Q: The target is a YkgJ family cysteine cluster protein from a Planctomycetota bacterium, and the binder is a nanobody.

Target sequence: MEEWWKDGLPFSCTQCGKCCHGRGEVANVYVNYAERQKMADFLDIELAEFNRLYTRLNEEGHRLLRFVEGHCIFLEESVCTIHEAKPVQCRTWPFWEELLESKDAYQKHVLDFCPGSDVETPIVSAASIRAQMEETEAALHDD

Starting design: DVQLQASGGGSVQAGGSLRLSCVASQNVPDKPILGWYRQVPGSQRERVALIAKNRLTYAGSVEGRFTISRDNAKNSIYLQMNNLKPEDSAVYYCRATDDRYYWGQGTQVTVSS

How does the nanobody sit on the target?

A: All structures and binding effects here are model predictions, with nothing measured. Numbering runs sequentially along each chain, without an antibody scheme.

In CDR1, P32 rests against target L53, Y54 and I73, I33 also meets target I73, and D30 forms a salt bridge with target R52. In CDR2, K53 lies along target I45, L53 and Y54 and pairs with E49, N54 hydrogen-bonds to the backbone of target D44, and R55 covers target F42 and L43.

In CDR3, R95 pairs with target E76 and D99 with target R66, while T97 and Y101 lean on target V68. The framework joins in, with Y37 and L50 at target E76 and R47 at target E77.

Q: Any binding penalty from T97->F?

A: Yes, a large predicted penalty. The threonine in CDR3 sits against target V68, and with phenylalanine there the nanobody cannot be placed reliably. The ring is probably too bulky for a spot that suits a small, branched side chain.

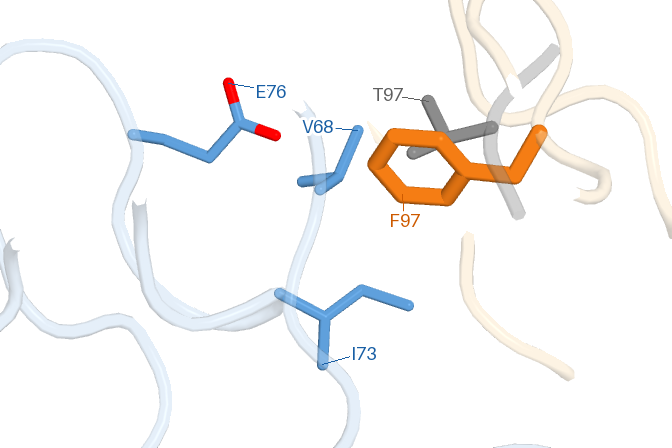
T97->F overlaid on the earlier pose, with the old side chain gray, the new one orange, and target V68, I73 and E76 blue. In every panel, a dashed line is a polar contact in that particular model; the text counts only contacts that most of the models share.

Q: Is D99->Y likely to be harmful to binding?

A: Yes, it is predicted to be very harmful. The CDR3 aspartate forms a salt bridge with target R66, which an uncharged tyrosine cannot do. The mutant has no dependable binding mode, perhaps through lost charge, added bulk or both.

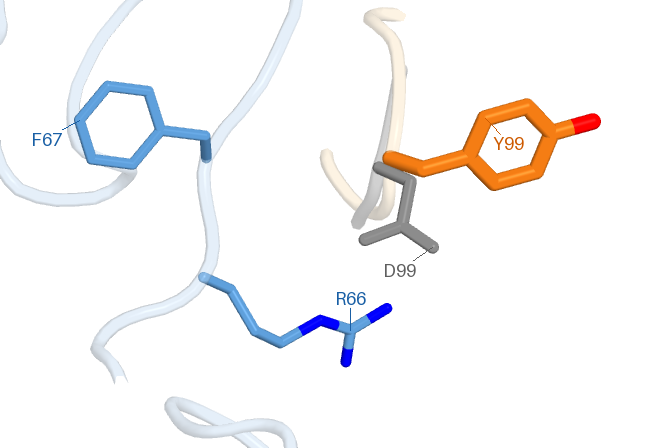
D99->Y overlaid on the earlier pose, beside target R66 and F67.

Q: Does the K31->F mutant bind more tightly than the starting design?

A: Yes, more tightly in the prediction, and it becomes the incumbent, the design that carries forward. Neither lysine nor phenylalanine at this CDR1 position keeps a lasting contact with the target, so the contacts don't explain the gain. An effect on the loop's own shape is possible.

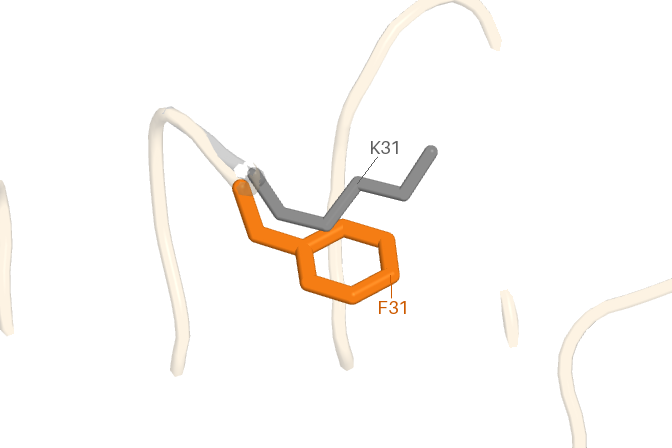
K31->F, with no target residue near enough to be drawn.

Q: On that background, is there a penalty from A52->S/K53->R?

A: Yes, a heavy one is predicted. In CDR2, A52 only grazes target L43 and Y54, while K53 lays its hydrocarbon stem along target I45, L53 and Y54 and offers its charge to E49. The double mutant finds no convincing position. Serine adds polarity, and arginine keeps the charge but has a broader tip. This pair alone cannot show which matters.

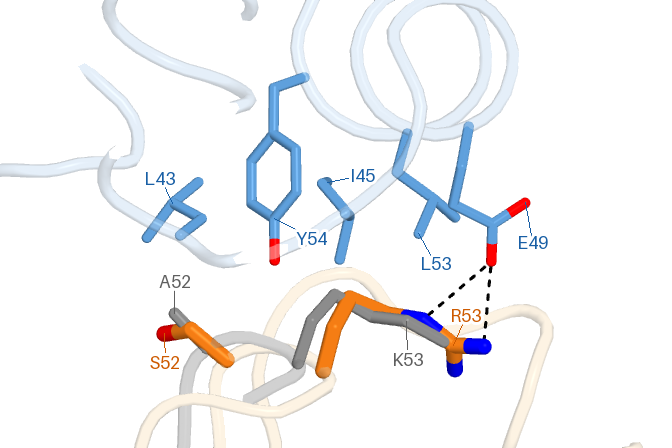
A52->S/K53->R among target L43, I45, E49, L53 and Y54.

Q: Is P32->L likely to hurt?

A: Yes, it is expected to hurt badly. The compact proline ring in CDR1 nestles against target L53, Y54 and I73, and its backbone hydrogen-bonds to Y54. With leucine, no trustworthy complex emerges. Being hydrophobic seems insufficient here, and shape may count for more.

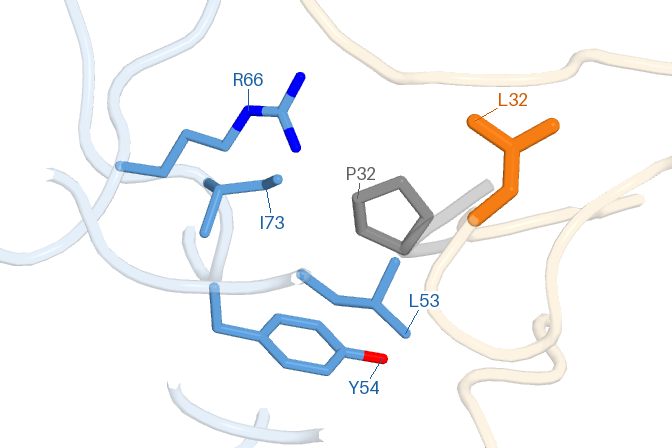
P32->L overlaid on the earlier pose, near target L53, Y54, R66 and I73.

Q: Does A52->S alone give tighter binding than the incumbent?

A: No, predicted binding is far weaker. Alanine's light touch on target L43 and Y54 gives way to an uncertain placement of the whole binder, possibly because a hydroxyl is costly to bury against that largely nonpolar surface. Serine is thus enough to account for the double mutant's loss, and the effect of K53->R stays unknown.

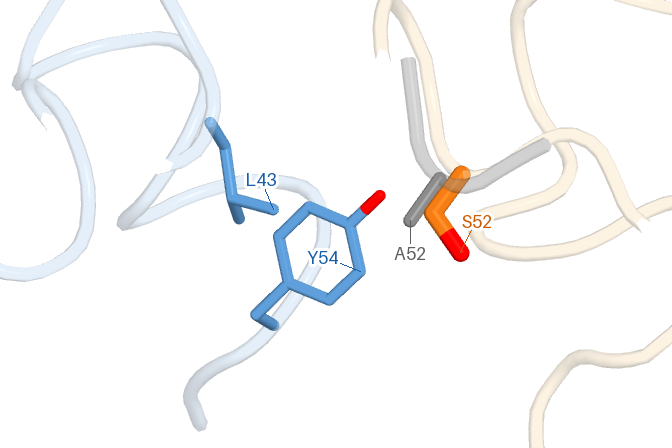
A52->S next to target L43 and Y54.

Q: Any binding penalty from A52->I/R100->S?

A: None; it's a large predicted bonus, and both mutations join K31->F in the incumbent. Where alanine hardly reaches the target, I52 fits against target L43, Y54 and T81. Position 100 in CDR3 only skims target V68 and E69, as either arginine or serine. Better nonpolar filling by isoleucine is the likelier explanation, but no mutant separates the two mutations.

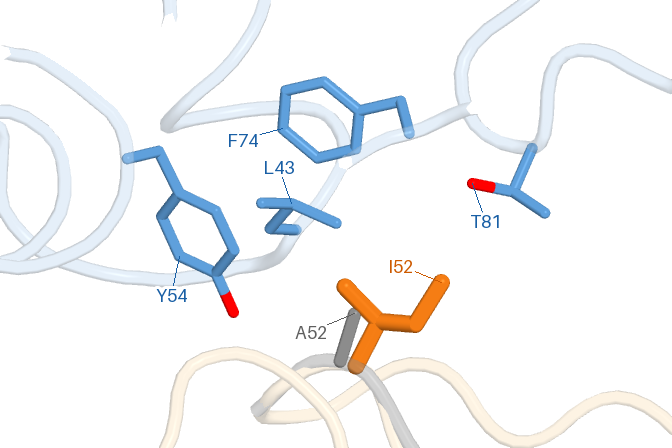
A52->I with target L43, Y54, F74 and T81.

Q: Is R95->L likely to be harmful?

A: Yes, severely so in the model. R95 in CDR3 makes a salt bridge with target E76, and the leucine mutant has no reliable docked arrangement. Binder Y37 and L50 also crowd around that glutamate, so removing the arginine may leave a partly enclosed negative charge without its partner.

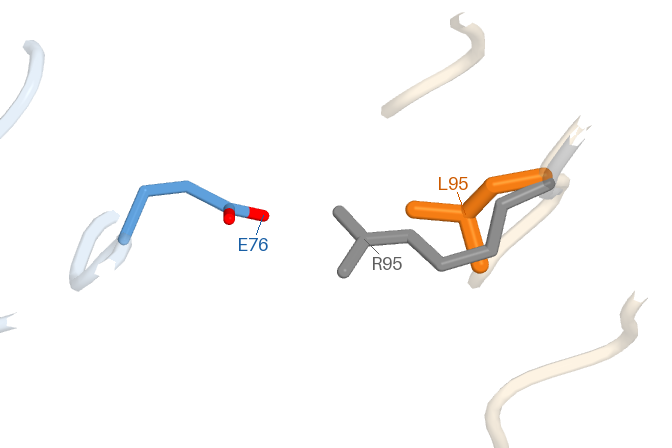
R95->L overlaid on the earlier pose, with target E76.

Q: Does the P32->I mutant hold the target more tightly than the incumbent does?

A: No, much less tightly, by the prediction. Proline's fit against target L53, Y54 and I73 is replaced by no well-defined interface. Isoleucine branches right beside the backbone and lacks proline's ring constraint, and either feature could disturb CDR1.

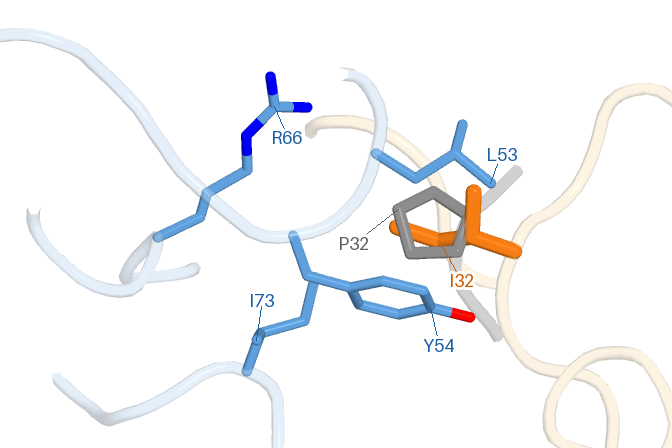
P32->I near target L53, Y54, R66 and I73.

Q: Does P32->Q carry a penalty?

A: None is predicted, and no bonus either, so the incumbent keeps proline. Glutamine preserves the contacts with target L53, Y54 and I73 and the backbone hydrogen bond to Y54, and adds a hydrogen bond to the backbone of target L53.

The surroundings shift too. Binder N54 gains a backbone-to-backbone hydrogen bond with target L43, and binder T97 moves from target V68 to I73. Meanwhile, binder D30 loses its salt bridge to target R52, and binder K53 leaves target L53. The gains and losses plausibly cancel.

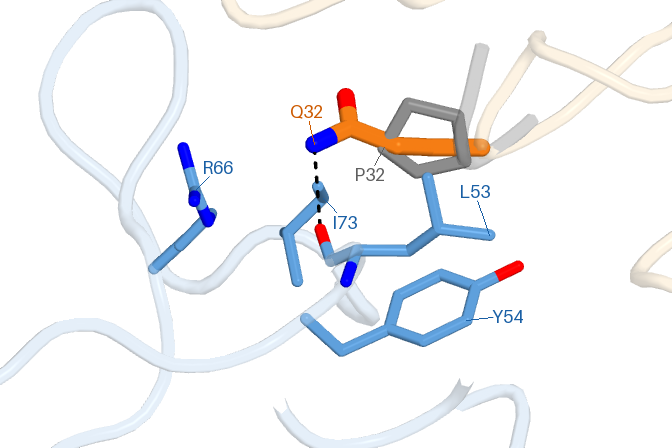
P32->Q with target L53, Y54, R66 and I73.

Q: Is P29->F/Y101->A likely to harm binding?

A: Yes, the computed harm is large. Y101 in CDR3 lies against target V68 and E69 and hydrogen-bonds to H71, whereas alanine merely brushes E69. In CDR1, P29 is at the fringe of target E49, R52 and L53, and phenylalanine just grazes E49. Binder D98 gains a salt bridge and a backbone hydrogen bond to target R66, without making up the difference. Losing the tyrosine looks like the main cost, though it isn't isolated.

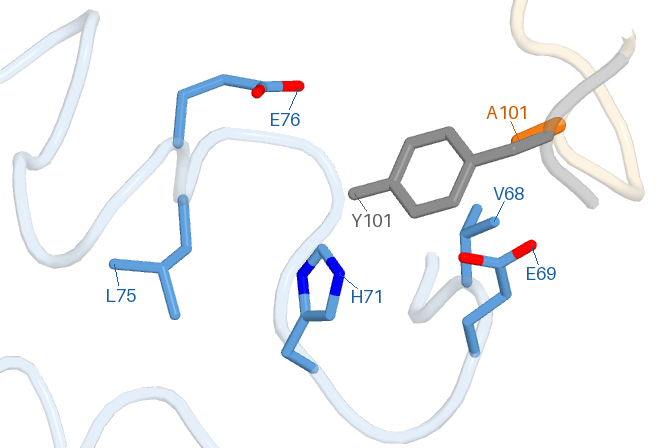
Y101->A beside target V68, E69, H71, L75 and E76.

Q: Does the P32->D mutant bind more tightly than the incumbent?

A: No, it is expected to bind far less tightly, and its position on the target is unresolved. Aspartate would bring a short, charged side chain to the place where proline meets target L53, Y54 and I73. Stripping water from a carboxylate there is probably expensive.

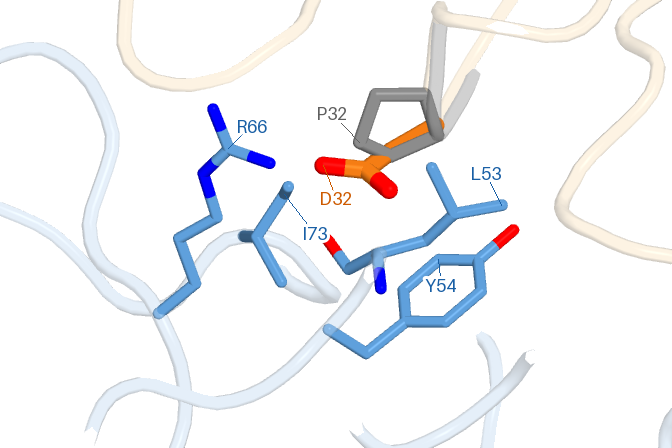
P32->D overlaid on the earlier pose, near target L53, Y54, R66 and I73.

Q: Any penalty from R55->N/T97->P?

A: Yes, a steep one in the prediction. The incumbent rests R55 on target F42 and L43 and T97 on target V68, while the mutant has no credible fit. Asparagine has less reach than arginine, and proline could bend CDR3 as well as removing a backbone hydrogen-bond donor. Either mutation may contribute.

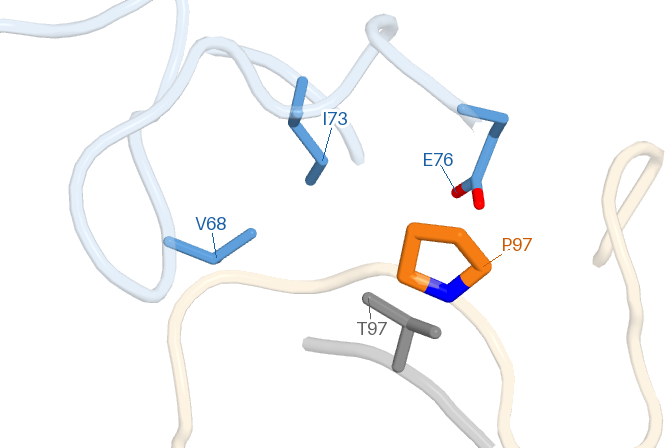
T97->P with target V68, I73 and E76.

Q: Is R55->S/D99->S likely to be harmful?

A: Yes, it is predicted to weaken binding, though less drastically. The complex still forms in the model, but S55 only skims target L43, where arginine covers both F42 and L43. S99 trades the salt bridge with target R66 for glancing contact along R66 to E69. Both sites loosen, so the loss can't be assigned to just one.

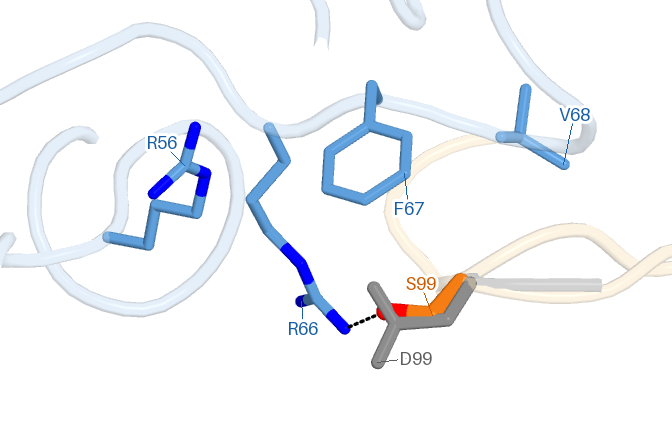
D99->S near target R56, R66, F67 and V68.

Q: Does R55->L make binding tighter than the incumbent's?

A: No, it is modelled as about equally tight, and arginine stays. Leucine keeps the contact with target L43 but gives up F42, while neighbouring binder N54 gains a hydrogen bond to the backbone of target L43. This suggests that the arginine serves mainly as a packing surface and that its charge is dispensable.

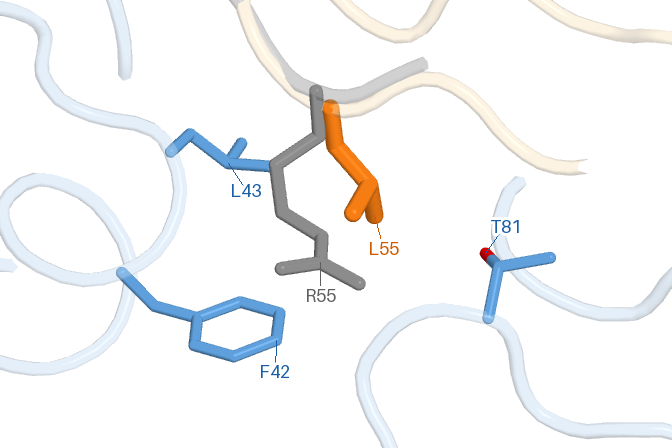
R55->L beside target F42, L43 and T81.

Q: Is there a binding cost to I52->T/D99->E?

A: Yes, a large predicted cost, with no clear docking geometry. Threonine is smaller and more polar than the isoleucine lying against target L43, Y54 and T81. Glutamate keeps the charge that pairs with target R66, but carries it one carbon further out. Both mutations look modest, and their effects can't be separated.

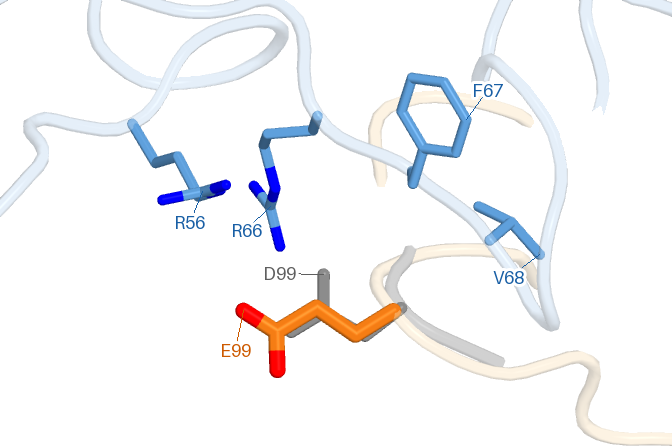
D99->E near target R56, R66, F67 and V68.

Q: Is P32->V likely to damage binding?

A: Yes, greatly, according to the model. Valine is close to proline in size, yet it yields no settled pose against target L53, Y54 and I73. Valine, isoleucine, leucine and aspartate all branch nearer the backbone than glutamine does. This position may therefore accept proline's ring or a slender stem but reject early branching.

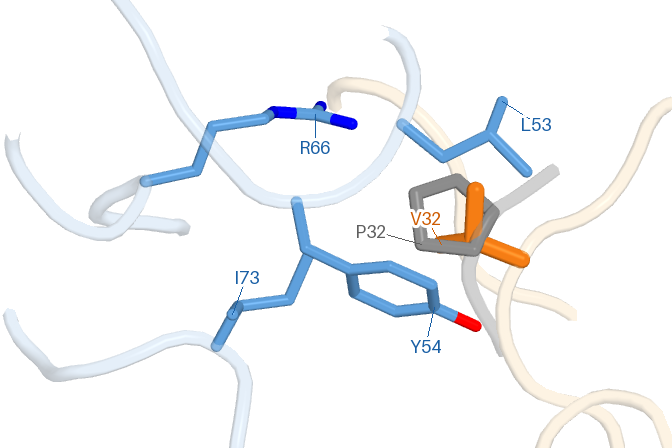
P32->V with target L53, Y54, R66 and I73.

Q: Which design ranks highest overall?

A: The one carrying K31->F/A52->I/R100->S. It is predicted to bind far better than the starting design, with moderate confidence in the modelled interface.

Final design: DVQLQASGGGSVQAGGSLRLSCVASQNVPDFPILGWYRQVPGSQRERVALIIKNRLTYAGSVEGRFTISRDNAKNSIYLQMNNLKPEDSAVYYCRATDDSYYWGQGTQVTVSS

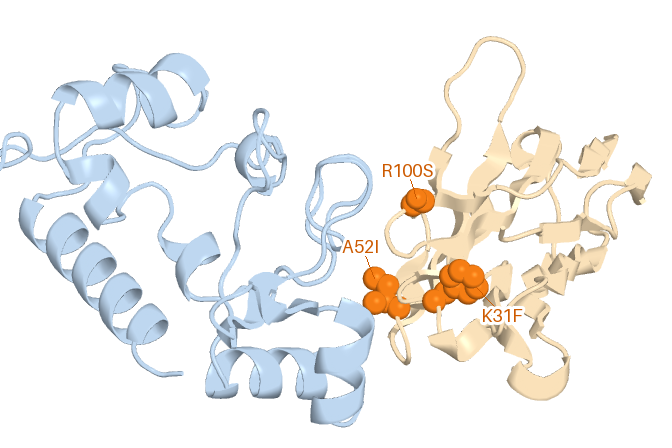
The whole final complex, with the target pale blue, the binder pale orange and the side chains from K31->F/A52->I/R100->S as orange spheres.

Q: What does this target want from a binder?

A: The predictions favor closely fitted nonpolar contact across target L43, L53, Y54 and I73. On the binder, that means proline at 32, with glutamine tolerated, and a hydrophobic side chain at 52, where isoleucine does best, though only seen together with S100. K53 lies across the same surface and pairs with target E49, and position 55 takes either arginine or leucine. Phenylalanine is favored over lysine at binder position 31, for reasons the contacts don't reveal.

In CDR3, they favor keeping R95 opposite target E76, D99 opposite target R66, a small threonine at 97 against target V68, and Y101 reaching target V68, E69 and H71.

On the binder, they argue against serine at 52, early-branching side chains at 32, phenylalanine at 97, and giving up the charge at 95 or 99. Trimming Y101 or lengthening D99 also looks risky, although that evidence comes only from paired mutations.